# Designing a minibinder against Treponema RecO

Let us begin with a methionine. It sits in a loop near the end of our target, the DNA repair protein RecO from Treponema, and our starting design, an 83-residue helical minibinder, gathers aromatic side chains around it.

The target sequence: MGQNSIKQGIVLSVKPLGENNASVCFFTQESGILYATMYGGPKSRLKSLASPWNAGTVYLSESSQYKNYKLSDFDVKRYHLSFRENLIKSWSAALAAEILIKTKCAGNSPSCWTVFNGFIDGLELCGTDGQCTLGLIRFLWRFLEILGVQPDISCCSQCGEPFFTGKNGGDTVSYKLGGAVYNVNENSFACSACGSGTSSLILNAESVRYLSAVSSLTPKESRLIPMSAESAGQLKQFLFYLIENACGSRLTCLETGMGIL

The starting binder: MSAEEEARFAEFDEFLKNSDEGKAFLKLVKKYGDDDDKIVKEYIKYGKENFYEIFGYVRESVLKKQMRKLLKFYRKYIKYKKQ

Modelled complex:
Amino acid sequence: MGQNSIKQGIVLSVKPLGENNASVCFFTQESGILYATMYGGPKSRLKSLASPWNAGTVYLSESSQYKNYKLSDFDVKRYHLSFRENLIKSWSAALAAEILIKTKCAGNSPSCWTVFNGFIDGLELCGTDGQCTLGLIRFLWRFLEILGVQPDISCCSQCGEPFFTGKNGGDTVSYKLGGAVYNVNENSFACSACGSGTSSLILNAESVRYLSAVSSLTPKESRLIPMSAESAGQLKQFLFYLIENACGSRLTCLETGMGIL
Amino acid sequence: MSAEEEARFAEFDEFLKNSDEGKAFLKLVKKYGDDDDKIVKEYIKYGKENFYEIFGYVRESVLKKQMRKLLKFYRKYIKYKKQ
């Protein structure tokens, strides 16, 4: 006896399944990541609807005995059409999806649902490659928090001095001129005075300010914060290192790269 | 040359030496020389064979534009390496 269900979901991938069918990977609000079989050939209406990064209402039928989903219908509410026209957007989204899958939504599907959808919607709004890179940086930083392994960027772990003196965590001048020194063994940040002599990874003051602001601001507010290309590049590589460590395995979207990210 | 460009070249050097994708790229450059359009076309074919979910989704004209940018960066990298 089968059951019908309705979920809110976003397509993460579509893989051919024989000649006429496909396996569709959804991230759903209600059930996390699930796979559904989409039947029908290339002229099927569902094929045009169940395309990567389309989000909306997912209609499923399920065998209660075997837990196999069939995609019955998909009512797309958000299309994210610019992803077909921008390889950096598509690759960034694919990386985020790979992270979700490998971490099993960080054991916290509701928080991941909010952050992932905000990231995908934000990517659609990006007009430049730099904006896309910053969007990815914000996603990775927020995802590390959901995983429970985001290092504390508010204060030096050794002396306790805050990295910023501003109110409400906004636009303030950092008083720590050397930025922050990352301690791999403790997964912590120290100021340059406390961290001198043992570090291999340093974030400049602009990067520290950015991460602090991302932690305290809404996604909409965060998109308005500028950052130099140099700092964005450094911060991106640092976050790739952290997220790959947290995943416990190499990430295909980072390993191959093809010079995209 | 800026510190950012040097870091970008170092990352690219690692890609070319230590990945299947970088080695495939170099083989195409060796095979087709200055025929940038052919190198781009064949490298996109490689991407479709190995990363279909991305390369099968993104429009062909966009893939060509991005791969042409990559090839131009490679040619700048080669001039840097030759010094």
């Amino acid at each position: 006896m089968g059951q019908n269900s309705i979920k809110q979901g976003i397509v993460l991938s579509v893989k051919p399944l024989g000649e006429n069918n496909a396996s569709v990977c959804f991230f759903t609000q209600e059930s996390g990541i699930l796979y559904a079989t989409m039947y029908g050939g290339p002229k099927s209406r569902l094929k045009s609807l169940a395309s990567p990064w389309n989000a909306g209402t997912v209609y499923l039928s399920e065998s209660s005995q075997y837990k196999n989903y069939k995609l019955s219908d998909f009512d797309v509410k958000r299309y994210h059409l610019s992803f077909r026209e921008n390889l950096i957007k598509s690759w960034s989204a694919a990386l985020a999806a790979e992270i979700l899958i490998k971490t099993k939504c960080a054991g916290n599907s509701p928080s991941c649902w909010t952050v992932f959808n905000g990231f995908i919607d934000g990517l659609e709004l990006c007009g430049t490659d730099g904006q896309c890179t910053l969007g990815l940086i914000r996603f990775l930083w927020r995802f590390l928090e959901i995983l429970g392994v985001q290092p504390d960027i508010s204060c030096c772990s050794q002396c306790g001095e805050p990295f910023f003196t501003g109110k409400n965590g906004g636009d303030t001048v950092s008083y720590k001129l050397g930025g922050a020194v990352y301690n791999v063994n403790e997964n912590s940040f120290a100021c340059s005075a406390c961290g001198s002599g043992t570090s291999s990874l340093i974030l400049n003051a602009e990067s520290v300010r950015y991460l602090s602001a991302v932690s305290s601001l809404t996604p909409k507010e965060s998109r308005l914060i500028p950052m130099s290309a140099e700092s964005a590049g450094q911060l991106k590589q640092f976050l790739f290192y952290l997220i790959e460590n947290a995943c416990g395995s190499r990430l295909t979207c980072l390993e191959t790269g093809m010079g995209i990210l | 040359m800026s510190a950012e460009e040097e870091a970008r070249f170092a990352e690219f050097d690692e890609f070319l030496k230590n990945s299947d994708e970088g080695k495939a790229f170099l083989k195409l450059v060796k095979k087709y020389g200055d025929d940038d359009d052919k190198i781009v076309k064949e490298y996109i074919k490689y991407g479709k064979e190995n990363f279909y979910e991305i390369f099968g989704y993104v429009r062909e004209s966009v893939l060509k534009k991005q791969m042409r940018k990559l090839l131009k960066f490679y040619r700048k990298y080669i001039k840097y390496k030759k010094q």

That methionine is target M258. All structures and binding outcomes here are computed, and would take experiments to confirm. We compare each mutant with the incumbent, the best design so far, and every replacement is in the binder.

1. We start with F15K, Y46W and Q66R. F15 in helix 1 and Y46 in helix 3 rest on target M258, and Q66 in helix 5 on target L87. In this mutant, predicted recognition of the target is far better, and it becomes the incumbent. R66 keeps L87, reaches target I260 and hydrogen-bonds to the M258 backbone. K15 keeps M258 and bonds to the backbone of target L254, while W46 has no steady contact. The new hydrogen bonds plausibly help, though we cannot divide the credit.

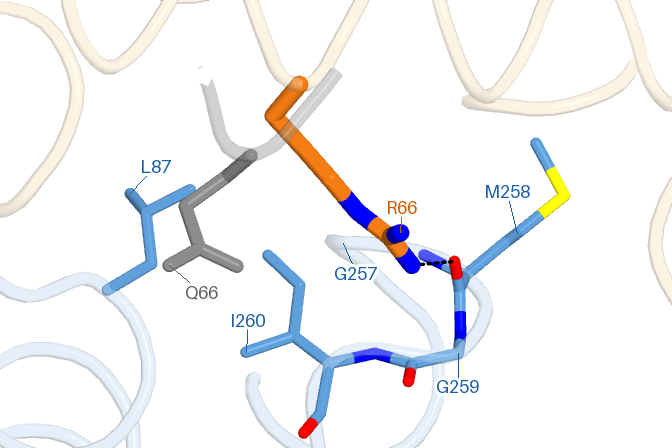
Q66R, with the old side chain gray, the new one orange, and target L87, G257, M258, G259 and I260 blue. Dashes in these pictures mark polar contacts in a single prediction; the description keeps to bonds found in a majority of the models.

2. Next come E11K and F51Y. E11 in helix 1 now has no lasting target contact, and F51, in a loop, lies against target T256. Built from the incumbent, this mutant is the stronger predicted binder, so both replacements carry forward. Y51 adds target T252, and K11 stays out of contact. Elsewhere, binder R66 gains a bond to the backbone of target G257, suggesting a snugger overall fit.

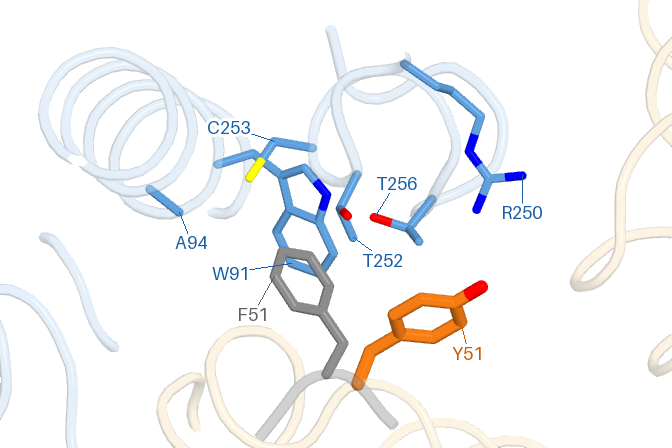
F51Y beside target W91, T252, C253 and T256.

3. Now consider E21H and Y57Q. E21 in helix 2 lies along target T256 to M258, hydrogen-bonding to the G257 backbone. Y57 in helix 4 touches target P52, W53, F83, R84 and S90. This mutant is expected to bind less avidly than the incumbent, which stays. H21 bonds to the backbone of target E255 instead, and Q57 keeps only P52 and W53, hydrogen-bonding to the latter. Either rearrangement could be responsible.

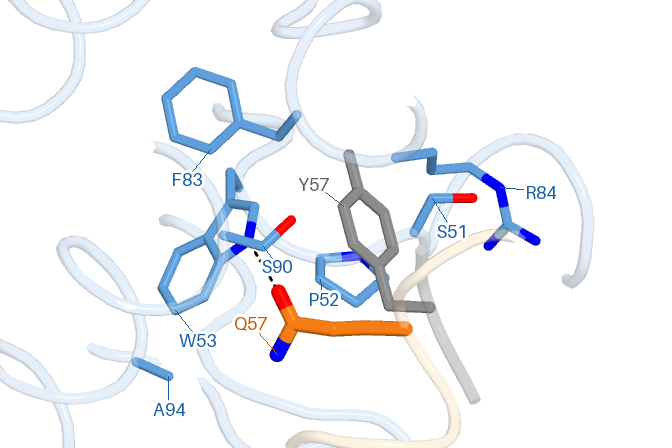
Y57Q among target P52, W53, F83, R84 and S90.

4. We turn to F55M, R59Y and V62Y. F55 in helix 4 leans on target W91, loop residue R59 forms a salt bridge with target E85, and V62 in helix 5 touches target E85 and L87. The predicted binding outlook is strongly negative, and we keep the incumbent. M55 lets go of W91. Both tyrosines touch E85, but the salt bridge is gone. Their added bulk probably cannot make up for the lost aromatic contact and charge pair.

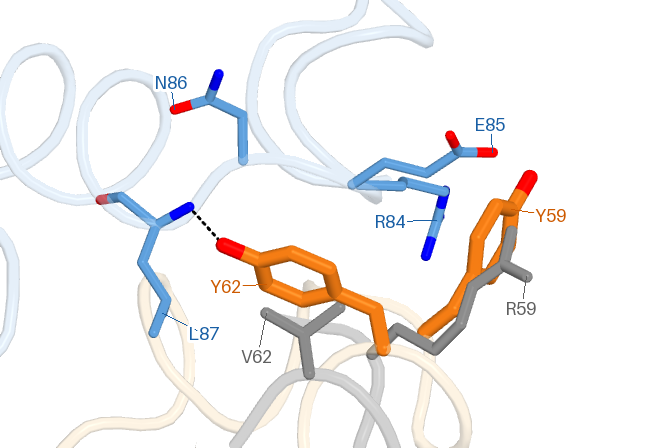
V62Y and R59Y along target R84, E85, N86 and L87.

5. Take K15I with D20Q. Binder K15 now only grazes the target around E255 and M258, and D20 in helix 2 has no steady partner. Computed binding is essentially unaltered, so neither replacement is kept. I15 settles against M258, while Q20 remains unengaged. Apparently a little more hydrophobic contact here buys little.

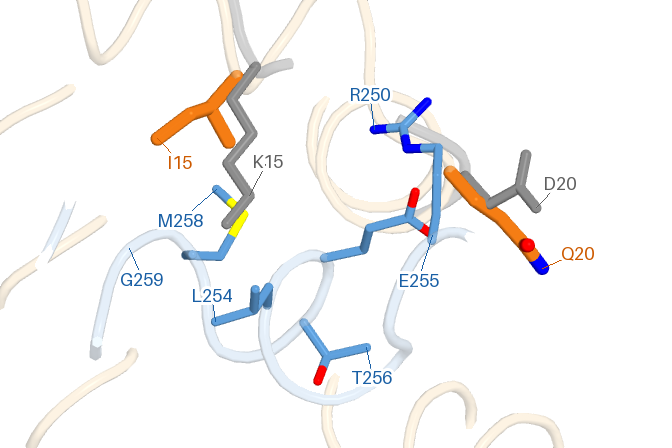
K15I and D20Q with target L254, E255, M258 and G259.

6. Here we have Y51F and Y57N. Y51 touches target T252 and T256, and Y57 covers the patch around target P52, W53 and R84. The pair yields a binder predicted to grip about as firmly as the incumbent, which stays. F51 keeps both partners, N57 keeps only P52, and binder E53 gains a salt bridge to target K15. The hydroxyl at 51 and the ring at 57 look dispensable, unless gains elsewhere mask their loss.

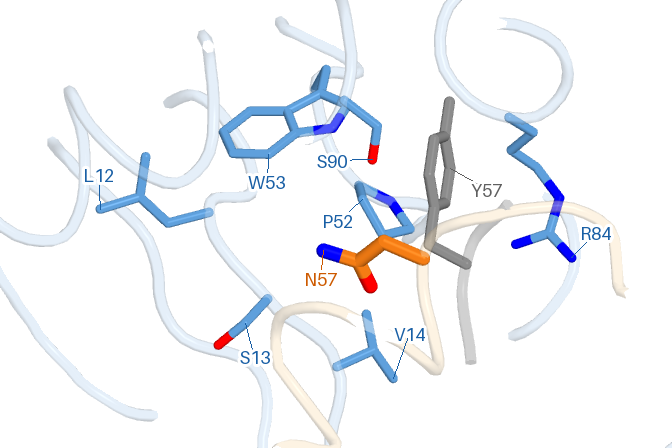
Y57N near target P52, W53, R84 and S90.

7. This mutant combines F12I, F25W and Y57P. F12 in helix 1 and F25 in helix 2 both meet target M258, and Y57 covers its usual patch. Modelled recognition of the target is poorer, so the incumbent stands. I12 only brushes M258, W25 maintains contact, and P57 retains target P52 and W53. Since asparagine is tolerated at 57 with less contact, proline's backbone constraints or a disturbed fit around M258 seem likelier causes than the missing tyrosine ring.

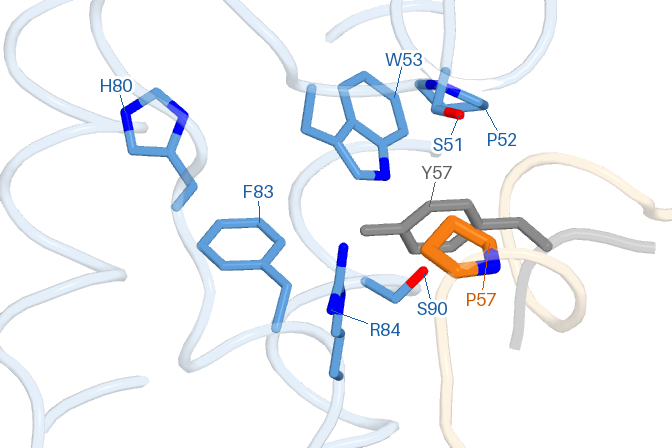
Y57P with target P52, W53, F83 and R84.

8. Next are G22S in helix 2, E53R in helix 4 and L63I in helix 5. G22 skims target M258, E53 rests on target S13, and L63 lightly touches target L87 and W91. This mutant is by far the weaker predicted binder and is set aside. R53 moves to target A94, S22 and I63 remain marginal, and binder Y52 loses target P16. Arginine near target K15 may be repelled, or serine may crowd the binder's fold, but the contacts do not settle it.

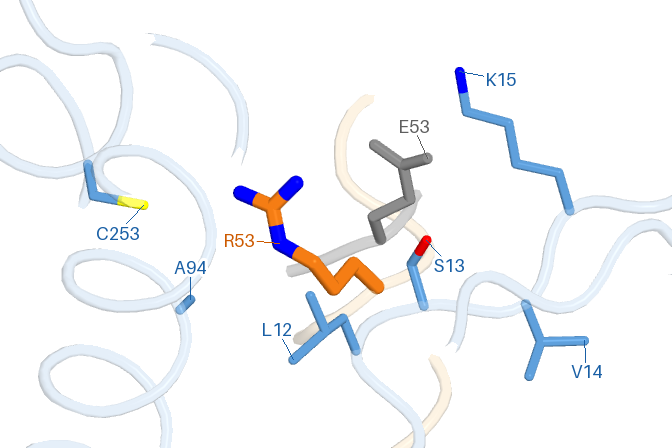
E53R near target S13, K15 and A94.

9. Now we pair F55W with Y57N. F55 touches target W91, and Y57 the patch around target P52. By prediction, this mutant should bind more avidly, and it becomes the incumbent. W55 keeps W91, reaches target G257 and hydrogen-bonds to target T256, while N57 again touches only P52. Tryptophan offers a broader ring and an NH donor, which may explain the gain, although F55W is never tested alone.

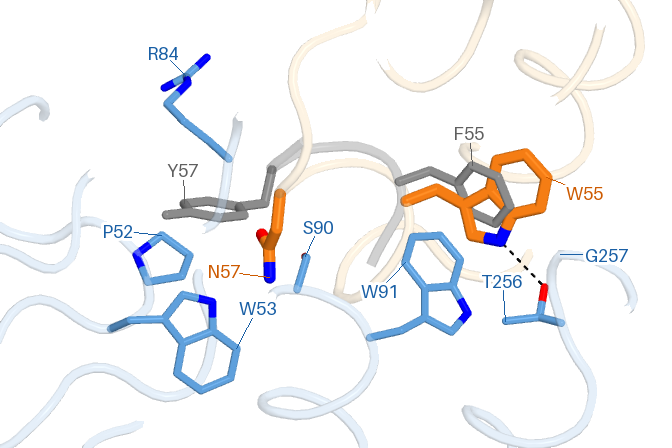
Y57N and F55W with target P52, W53, W91, T256 and G257.

10. Consider E53Q, I54W and R66N. E53 touches target S13 and K15, while its helix 4 neighbor I54 nestles among target W91, T252, C253 and T256. R66 bonds to the backbone of target G257 and M258. These replacements yield a binder expected to grip less firmly, and none is kept. W54 spreads to target A94 and E98, but Q53 nearly disengages and N66 keeps only target L87. The lost hydrogen bonds may outweigh the extra surface, or W54 may crowd its neighbors.

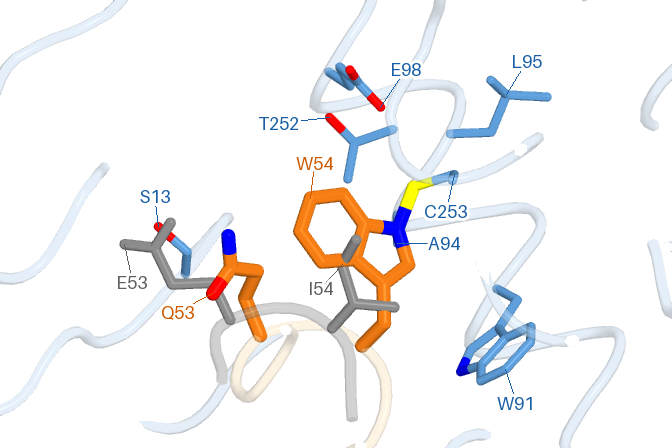
I54W and E53Q among target S13, W91, A94, E98 and C253.

11. We come to K15F and R66D. In this incumbent, binder K15 makes a salt bridge and a backbone hydrogen bond with target E255, and R66 holds the target loop's backbone. Predicted recognition is far poorer, leaving the incumbent in place. The binder shifts on the target, with F15 against target G257 and I260, and D66 touching only target L87. Neither new side chain can donate a hydrogen bond, which probably loosens the hold on the loop.

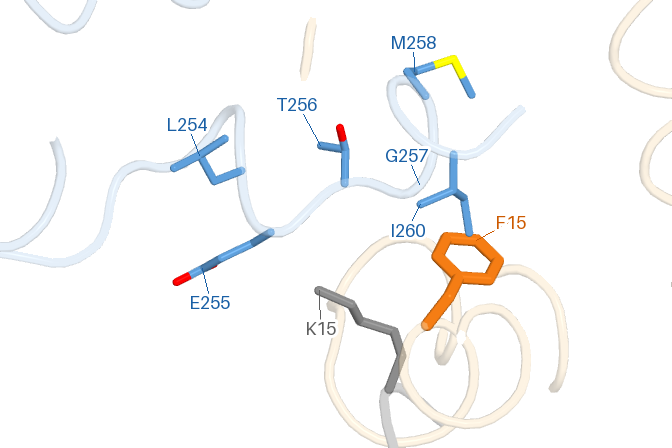
K15F beside target E255, G257, M258 and I260.

12. Take F12L with I54R. F12 now scarcely reaches target M258, and I54 sits between target W91, T252, C253 and T256. The computation gives much weaker binding, so we discard both. L12 stays marginal. R54 hydrogen-bonds to T256, but binder E21 and W55 lose their own bonds to it. A long, charged side chain may suit this largely nonpolar niche poorly and upset the bonds around it.

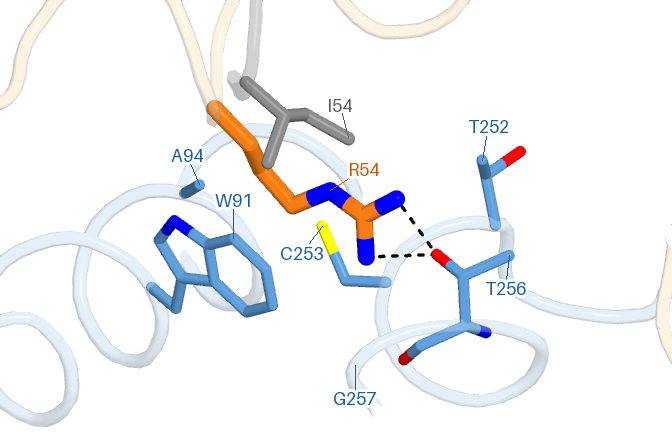
I54R among target W91, A94, C253 and T256.

13. Now for F12M and G47L. F12 grazes target M258, and G47 in helix 3 has no steady target contact. In this mutant, modelled recognition is far poorer, and the incumbent remains. M12 loses touch and L47 just brushes target T256. Binder Y43 leaves M258, and binder V58 and L63 leave target W91. The replaced residues' own contacts explain little; perhaps leucine in a glycine's space disturbs the packing of the helices.

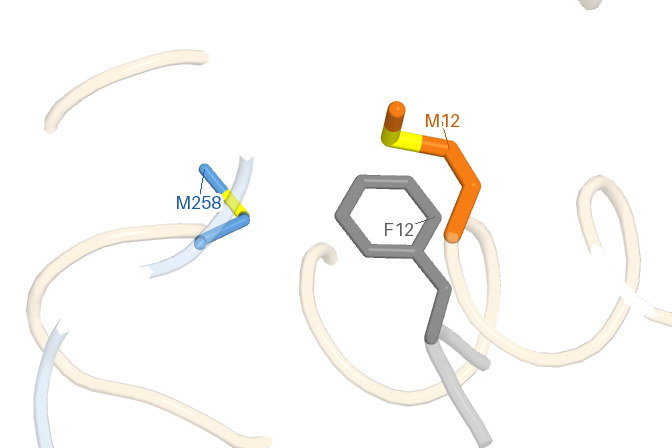
F12M with target M258.

14. Here are E21P and Y51F. E21 hydrogen-bonds to target T256 and the G257 backbone, and Y51 touches target T252 and T256. Built from the incumbent, this mutant is much the weaker predicted binder and is dropped. F51 preserves its contacts. P21 lies against the target loop without either bond, and binder F25 and Y43 lose target M258. Since Y51F is tolerated in mutant 6, suspicion falls on proline, which may also distort helix 2.

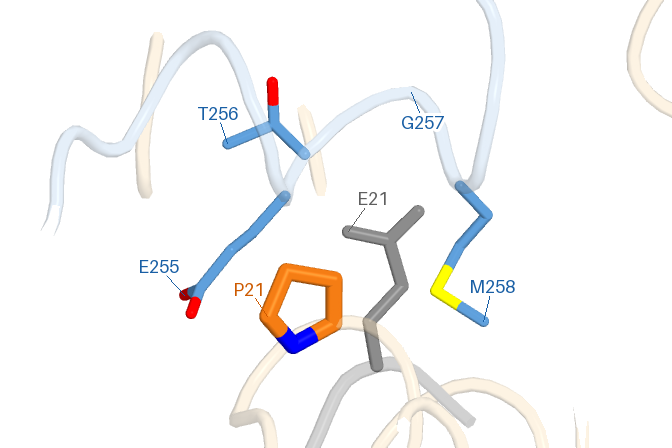
E21P beside target E255, T256, G257 and M258.

15. We turn to Y43M and R66L. Y43 in helix 3 rests on target M258, and R66 links target L87 to the G257 and M258 backbone. The mutant is expected to bind far less avidly than the incumbent, which stays. M43 has no steady contact, and L66 touches target L87 and I260 without hydrogen bonds. Asparagine and aspartate at 66 lose those same bonds, suggesting that they matter, though each arrives with other replacements.

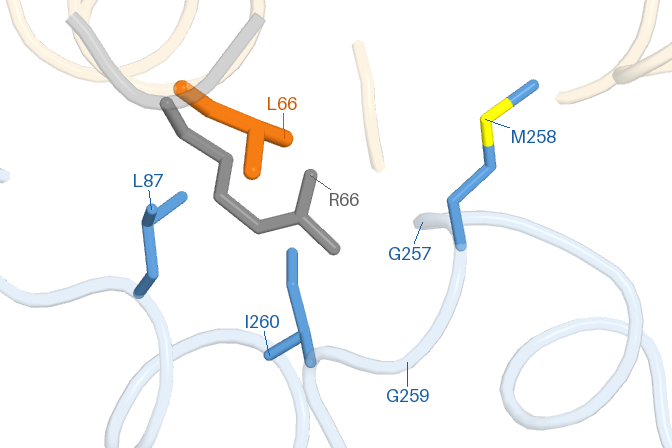
R66L with target L87, G257, M258 and I260.

The best design overall is mutant 9, predicted to bind far better than the start, with a confidently modelled interface. It carries E11K, F15K, Y46W, F51Y, F55W, Y57N and Q66R.

Its sequence: MSAEEEARFAKFDEKLKNSDEGKAFLKLVKKYGDDDDKIVKEYIKWGKENYYEIWGNVRESVLKKRMRKLLKFYRKYIKYKKQ

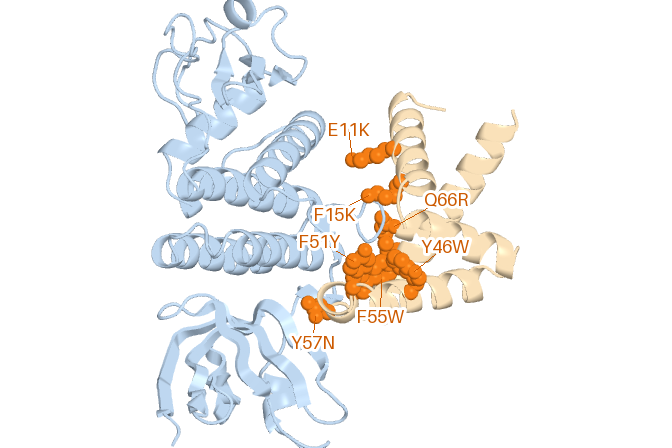
The final complex, with the target pale blue, the binder pale orange, and side chains that differ from the start as orange spheres.

So what does this target want? Remembering that the replacements always come in groups, we can say that the predictions favor hydrogen bonds to the target stretch from E255 to M258, supplied by arginine at binder position 66, glutamate at 21 and tryptophan at 55. They favor a compact hydrophobic residue at 54 and an aromatic one at 55 against target W91, with binder F25 and Y43 against M258. At the edge, binder R59 pairs with target E85, while binder V58 and V62 cover target L87.

Other binder positions look more forgiving: 51 accepts phenylalanine or tyrosine, 57 tyrosine or asparagine, and 15 lysine or isoleucine. The predictions disfavor mutants with proline at 21 or 57, arginine at 53 or 54, larger residues in place of glycines 22 and 47, or the loss of F12 or R66. Above all, they favor keeping the hydrogen bonds to the target loop over simply touching more of the surface.